# Editing a nanobody against a Pseudomonas transcriptional regulator

Our starting design is a 123-residue nanobody, modelled against a helix-turn-helix transcriptional regulator from Pseudomonas. The target sequence may cover just one domain of that protein.

Target: MNGATSVPTSETNDFAGDIEFIRLREVKRITGMGTTYIYEKMKTGDFPGQIKLGPRAVAWIKAEVLAWAMKQVARTRGATLAEHPEQLTRLE

Starting nanobody: QVQLQESGGGLVQAGSSLRLACAATGSIFGKYRLGWYRQAPGKQRGMVAIIGNYGVAFYADSVKGRFTISRDNAKNTVYLQMNSLKPEDTATYYCHASRGIYEGGGFETYEYWGQGTQVTVSS

Computed backbone of the complex, before any changes:
């Protein structure tokens, strides 16, 4: 190796396995949230961050958005438990 | 400014375990995507594991089931637990942190790299 300390940014092109990228339209479909809410939650760290795929292309990792959505389902069922205990279901 | 410092590397026998840690200076709390990359001599740097700001992890196929990435945002630290080490895992391991910020005219990406820690696995 030539000993250079410079390291290229390659995280988007060197990913292996089952990473699937989705854009804003699909994020809205999965989450039911509008654009403003999504970006505000990203800003506060309460939603998965984006990855830059190219000069003018950004995306989310689908698995991260789905994990966020599953957490919201669990929190909603917890609230439903407090109001309607008989509707309790285990998240599976 | 953010500086990343790796620790935990060393020389071990095949089949052994190591735990790498990467501590950050500054406030990079839970908003950053964190990762570990590695580079063996004569090869390009490759992703080993990444963990998003919401905790979902991804692994290179070559390390799935053996390595586990985790983060402790209160300690500003990311870890890589490496089990069942093989000689092929020999490399310099680099910590990486990145965050995109959407500002006026575009999406800006900020990233930081550690200096690397050597892991050598003997047969």
């Amino acid at each position: 190796m030539n000993g250079a300390t410079s390291v290229p940014t390659s995280e988007t092109n060197d990913f292996a396995g089952d990473i699937e990228f989705i854009r804003l339209r699909e994020v809205k479909r999965i989450t039911g949230m509008g654009t403003t809410y999504i970006y505000e939650k990203m800003k506060t760290g309460d939603f998965p961050g984006q990855i830059k795929l190219g000069p003018r292309a950004v995306a989310w990792i689908k698995a991260e958005v789905l994990a966020w959505a599953m957490k919201q389902v669990a929190r909603t069922r917890g609230a439903t438990l407090a109001e309607h205990p008989e509707q309790l279901t285990r998240l599976e | 400014q953010v500086q990343l410092q790796e620790s935990g590397g060393g020389l071990v026998q095949a089949g052994s375990s190591l735990r790498l840690a990467c501590a950050a200076t500054g406030s990079i709390f839970g908003k950053y995507r964190l990762g570990w990359y590695r580079q063996a001599p004569g090869k390009q740097r490759g992703m080993v594991a990444i963990i998003g700001n919401y905790g979902v992890a991804f692994y290179a196929d070559s390390v799935k089931g053996r390595f586990t990435i985790s983060r402790d945002n209160a300690k500003n630290t990311v870890y890589l637990q490496m089990n069942s080490l093989k000689p092929e895992d020999t490399a310099t391991y680099y910590c990486h942190a990145s965050r995109g910020i959407y500002e006026g005219g575009g999406f800006e990406t900020y990233e930081y790299w550690g200096q690397g820690t050597q892991v050598t696995v003997s047969s």

Residues are numbered sequentially along each chain, with no antibody scheme. All structures here are computed, and each outcome comes from comparing predicted interfaces rather than from measurement.

In CDR1, the binder's R33 hydrogen-bonds to the backbone of target G49, lies against I51 and forms a salt bridge with E64, while binder K31 rests on target T44 and G45. In CDR2, Y54 meets target P48, W68 and K71, V56 meets target A63 and E64, and F58 meets target I19, I61 and A63. Framework M47 touches target F15, and F107 in CDR3 covers target Q50, K52 and V58.

Each mutant is built on, and compared with, the best design so far, which we call the parent.

## R33H+V56Y

How does R33H+V56Y affect predicted binding? Negatively. The mutant has no reliable pose. Histidine is shorter than arginine and usually neutral, a poor substitute in the salt bridge to target E64. Tyrosine adds bulk where valine fits against target A63 and E64. Either replacement could be responsible.

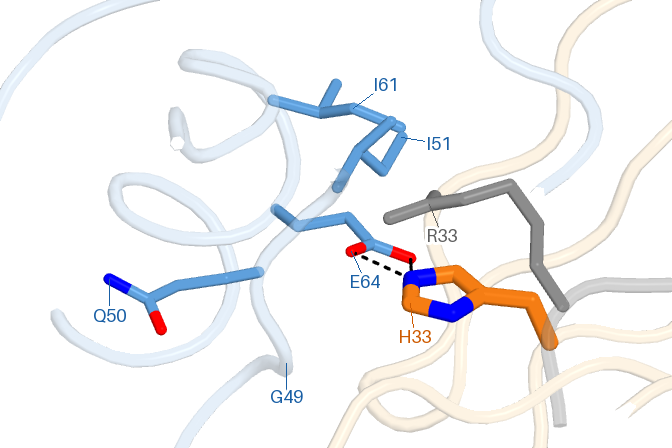
R33H near target G49, I51 and E64, with the old side chain gray, the new one orange and target residues blue. In every panel, a dashed line is a polar contact in that particular model; the text follows the consensus of the predictions, so the two can differ.

## R33G+Y54K

Should R33G+Y54K bind worse than the parent? Yes, it is predicted to, and its placement is uncertain. Glycine removes the side chain that reaches target G49, I51 and E64. Lysine replaces the CDR2 ring lying on target P48 and W68, and could bring a positive charge near target K71. We cannot separate the two effects.

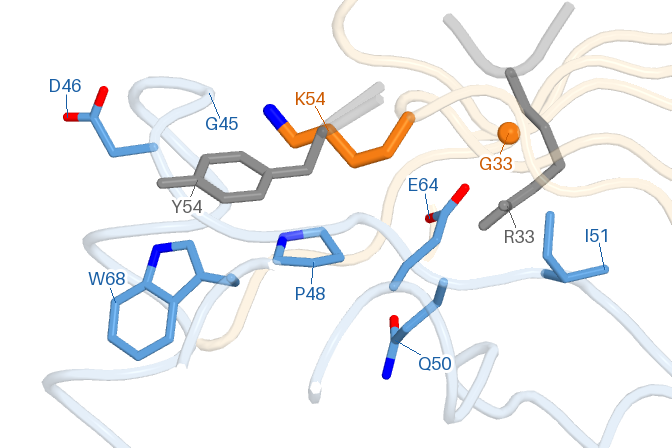
Y54K and R33G with target P48, I51, E64 and W68.

## G52N+S98N

Does G52N+S98N push predicted affinity up or down? Down. No dependable pose emerges. In the parent, CDR2's G52 only grazes target E64, and CDR3's S98 has no lasting target contact. Lost contacts therefore explain little, though either larger side chain might crowd its loop.

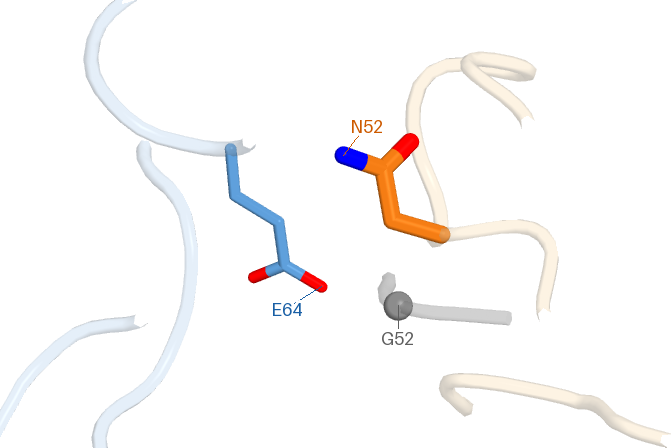
G52N beside target E64.

## F58L

What does F58L do to modelled binding? Very little, so the parent stays. Leucine keeps the contacts with target I19 and I61 but loses A63. This greasy patch seems content with a hydrophobic side chain, aromatic or not.

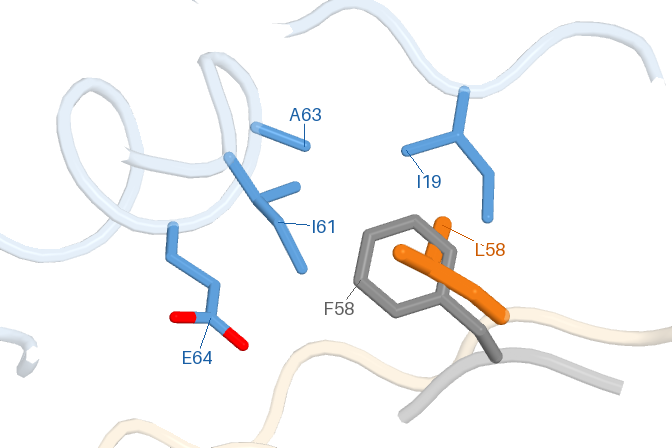
F58L with target I19, I61, A63 and E64.

## F107H

Is F107H expected to weaken binding? No, it should bind better, and it becomes the parent. Yet histidine makes no consistent target contact, where phenylalanine lay on target Q50, K52 and V58. Elsewhere, binder F58 picks up target F15, and framework D61 meets target D14 while nearing the like-charged D18. These mixed changes do not clearly explain the gain.

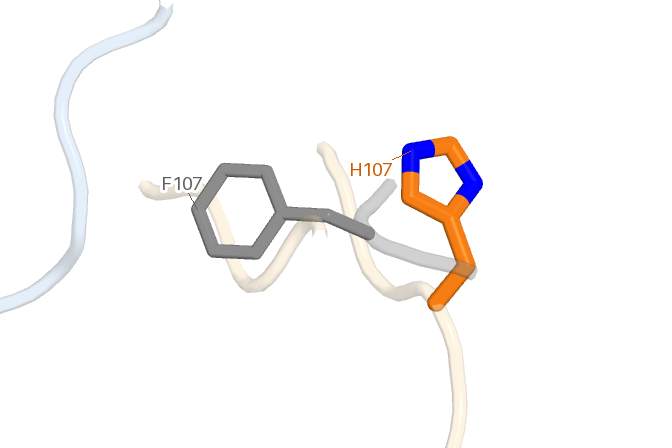
F107H, with the old binder laid onto the new pose and no target residue close enough to draw.

## N53Q+E103H

Which way does N53Q+E103H move predicted affinity? Up, and both replacements carry forward. In CDR2, asparagine only brushes target G45, F47 and P48, whereas the longer glutamine hydrogen-bonds to the G45 backbone. In CDR3, histidine rests on target Y39, as glutamate did.

Binder K31 also gains a hydrogen bond to the target's T44 backbone and a salt bridge to D46, while binder Y54 and F58 lose contact with target D46 and F15, respectively. Glutamine's reach is a plausible benefit, but the gain belongs to the pair.

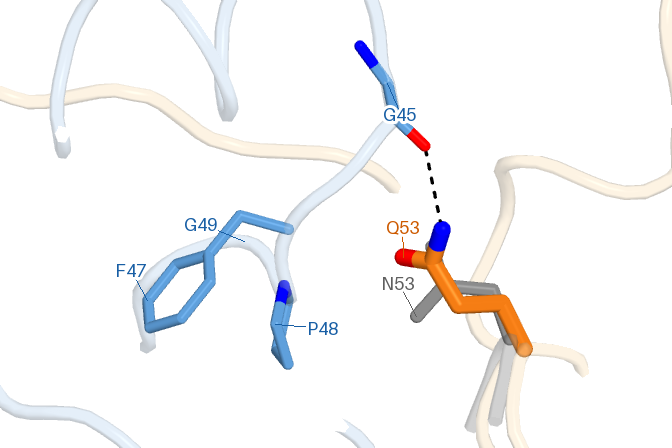
N53Q with target G45, F47, P48 and G49.

## Q53N+H103V

How is modelled binding affected by Q53N+H103V? Negatively. Returning to asparagine gives up the hydrogen bond to target G45, while valine still touches target Y39. The salt bridge from binder K31 to target D46 goes too, as does the contact between binder I101 and target Y39. This fits a preference for glutamine at 53, although valine may share the blame.

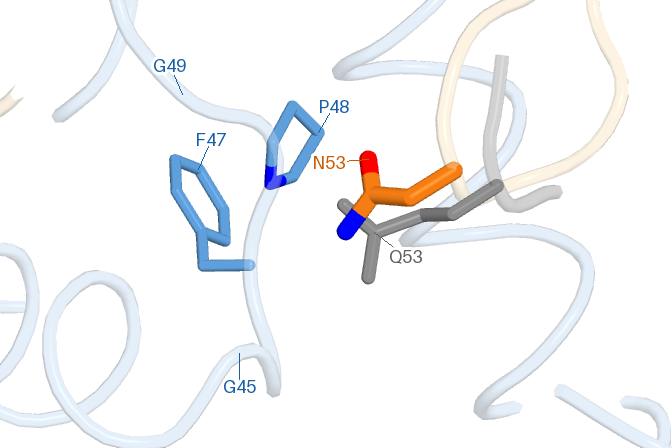
Q53N with target G45, F47, P48 and G49.

## R33V

Should R33V bind worse than the parent? Yes, far worse by prediction, with no trustworthy pose. Valine is hydrophobic, so it might suit target I51, but it can neither donate a side-chain hydrogen bond to target G49 nor pair with E64. This lone replacement suggests that arginine's length and charge anchor the interface.

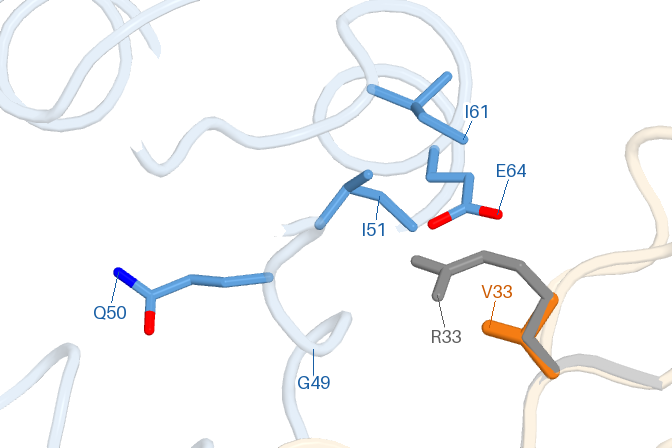
R33V laid onto the earlier design's pose, with target G49, I51 and E64.

## R33V+Y102L

Does R33V+Y102L raise or lower expected affinity? It lowers it sharply, again leaving the pose unresolved. The parent's Y102, in CDR3, hydrogen-bonds through its backbone to target Y39 and Q50 and lies against Q50, K52 and V58. Since R33V alone causes a large drop, we learn only that leucine does not rescue it.

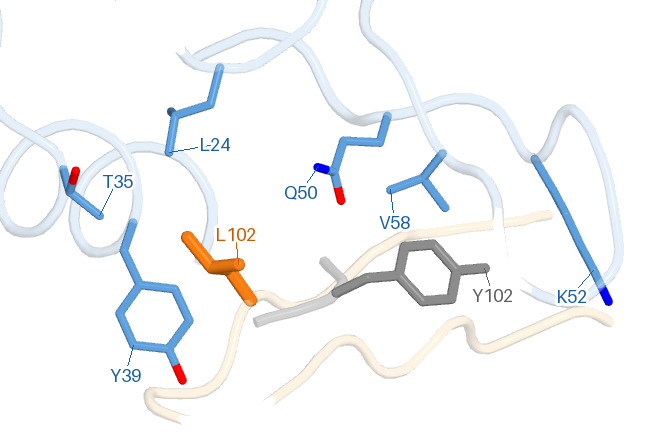
Y102L with target Y39, Q50, K52 and V58.

## R99D

What happens to predicted binding with R99D? It weakens. This CDR3 arginine hydrogen-bonds to the backbone of target M42 and K43, near the end of a helix, where exposed carbonyls typically welcome a positive donor. Aspartate is short and negative, and merely skims target G49.

The pose shifts. Binder R33 trades its contact with target I51 for a hydrogen bond to the Q50 backbone, and binder K31 loses its salt bridge to target D46.

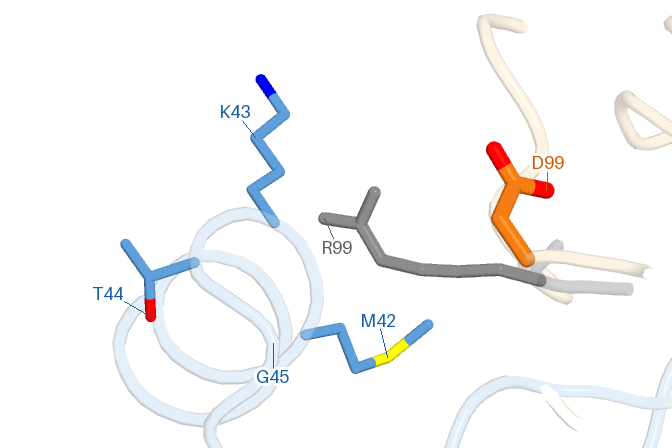
R99D with target M42, K43, T44 and G45.

## G52Y

Is G52Y predicted to bind worse than the parent? Yes, much worse, and the model cannot place it with confidence. Glycine has only a faint contact with target E64, so its value probably lies in being small. A tyrosine ring may collide with the target or distort CDR2, which would also fit the earlier G52N mutant.

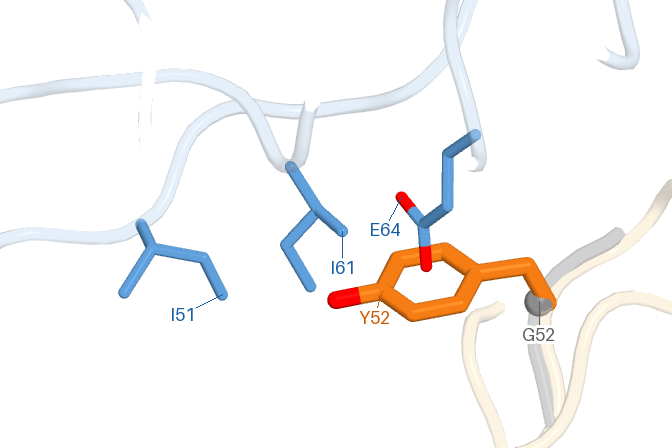
G52Y laid onto the earlier design's pose, with target I51, I61 and E64.

## Y102E+E108R

Does Y102E+E108R send predicted affinity up or down? Neither, it seems, so the parent stays. Glutamate at 102 keeps the backbone hydrogen bond to target Q50 and the contact with V58, but loses the bond to Y39 and the packing against Q50 and K52. Binder I101 also leaves target Y39. Position 108 goes from brushing target K43 to having no regular partner. The ring at 102 may be dispensable, unless the two replacements offset each other.

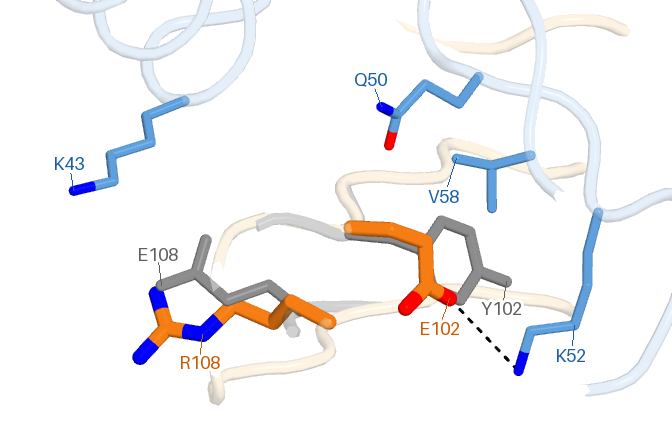
Y102E and E108R with target K43, Q50, K52 and V58.

## K31A+T109E

How does K31A+T109E affect expected binding? Positively, and this mutant becomes the parent. Alanine gives up lysine's hydrogen bond to target T44 and salt bridge to D46, and just grazes G45. In CDR3, glutamate forms a salt bridge with target K52, where threonine had no stable contact. That new pairing may outweigh the losses, but neither replacement is tested alone.

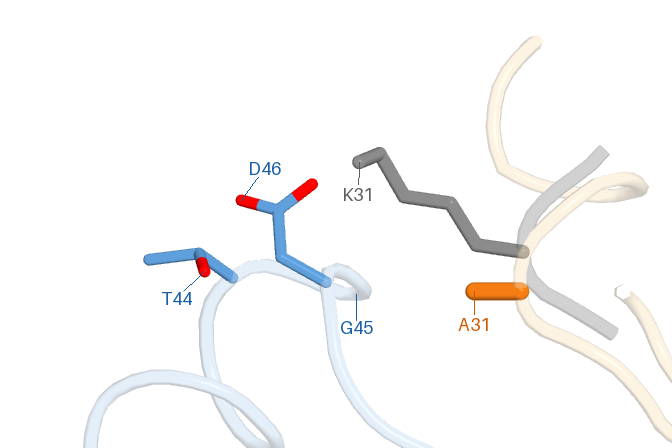
K31A with target T44, G45 and D46.

## G100L

Should we expect G100L to bind worse than the parent? Yes. Leucine keeps this CDR3 position's backbone-to-backbone hydrogen bond with target Q50 and adds contacts with Q50, I51 and K52. But the pose moves: binder R33 loses target I51 and I61, and binder Y102 stops packing against Q50. The added side chain seems to gain its contacts at its neighbours' expense.

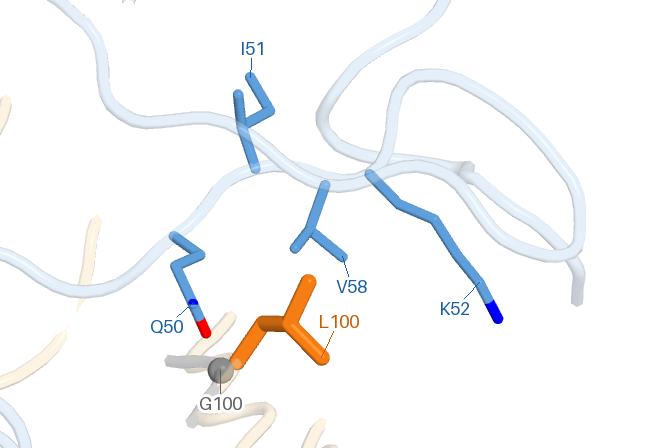
G100L with target Q50, I51, K52 and V58.

## G52I+F58Y

Which direction does G52I+F58Y take modelled affinity? Steeply down, with no credible pose. Isoleucine puts a branched side chain at binder position 52, near target E64. Tyrosine adds a hydroxyl to the ring that now sits on target F15, D18, I19 and I61. Crowding at 52 would match G52Y, though a cost from F58Y cannot be excluded.

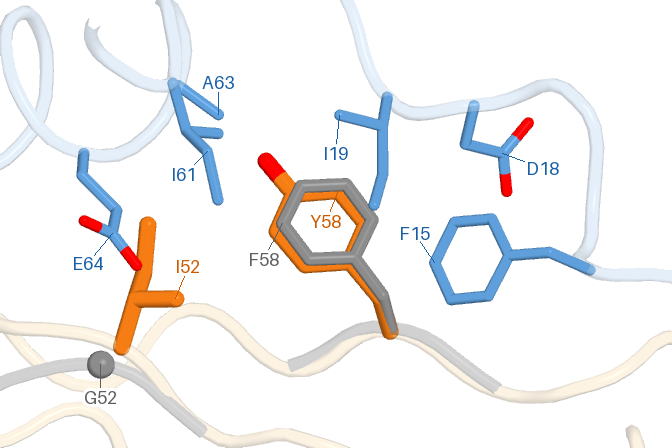
F58Y and G52I laid onto the earlier design's pose, with target F15, D18, I19, I61 and E64.

## I50N+I101Y

What does I50N+I101Y do to predicted binding? It weakens it. In CDR2, asparagine swaps a slight touch on target I19 for a hydrogen bond to the D14 backbone. In CDR3, tyrosine lies on target M42 and K43, as isoleucine did.

The binder shifts, and its Q53 gains hydrogen bonds to the backbone of target F47 and G49. However, binder R33 loses its bond to G49 and its contact with target I61, and binder F58 leaves target D18. The new bonds apparently do not make up for this, whichever replacement drives the move.

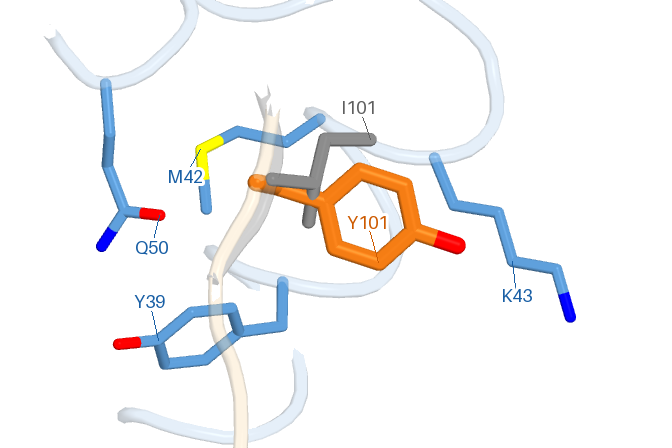
I101Y with target Y39, M42, K43 and Q50.

## Q53Y

Is Q53Y expected to bind worse than the parent? Yes, far worse. Tyrosine loses glutamine's hydrogen bond to the backbone of target G45 and finds no firm contact of its own. The pose shifts, and binder R33 gains packing against target E64. Asparagine lacks that hydrogen bond too, yet its mutant suffers less, so the ring's bulk probably adds to the cost.

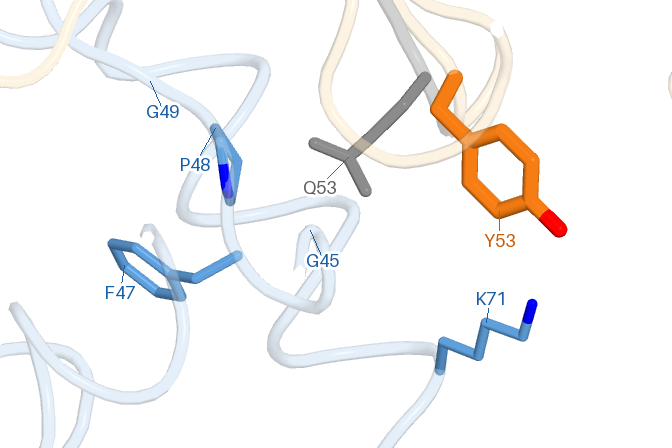
Q53Y with target G45, F47, P48, G49 and K71.

## The final design

The best design overall is K31A+N53Q+E103H+F107H+T109E. It is predicted to bind far better than the start, though its modelled interface is only moderately confident.

Final nanobody: QVQLQESGGGLVQAGSSLRLACAATGSIFGAYRLGWYRQAPGKQRGMVAIIGQYGVAFYADSVKGRFTISRDNAKNTVYLQMNSLKPEDTATYYCHASRGIYHGGGHEEYEYWGQGTQVTVSS

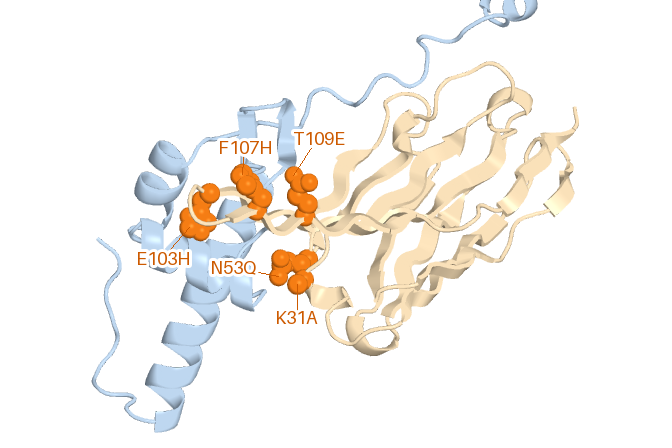
The whole final complex, with the target pale blue, the binder pale orange and side chains that differ from the start as orange spheres.

## What this target wants

The predictions favor long hydrogen-bond donors that reach the target's exposed backbone. Binder R33 matters most clearly, linking target G49, I51, I61 and E64. Binder R99 serves target M42 and K43, and Q53 serves target G45.

They also favor keeping the packing around these bonds: binder Y54 on target P48 and W68, a hydrophobic residue at 58 on target I19 and I61, and I101 on target M42 and K43. Binder G100 and Y102 hold target Q50 through their backbones. An acidic residue at 109 can pair with target K52, though its benefit appears only alongside K31A. At 107, histidine is preferred to phenylalanine for reasons that remain unclear.

The models argue against replacing R33, putting aspartate at 99 or tyrosine at 53, and enlarging the glycines at 52 and 100. Here, extra contacts seem to be a poor trade when they disturb R33.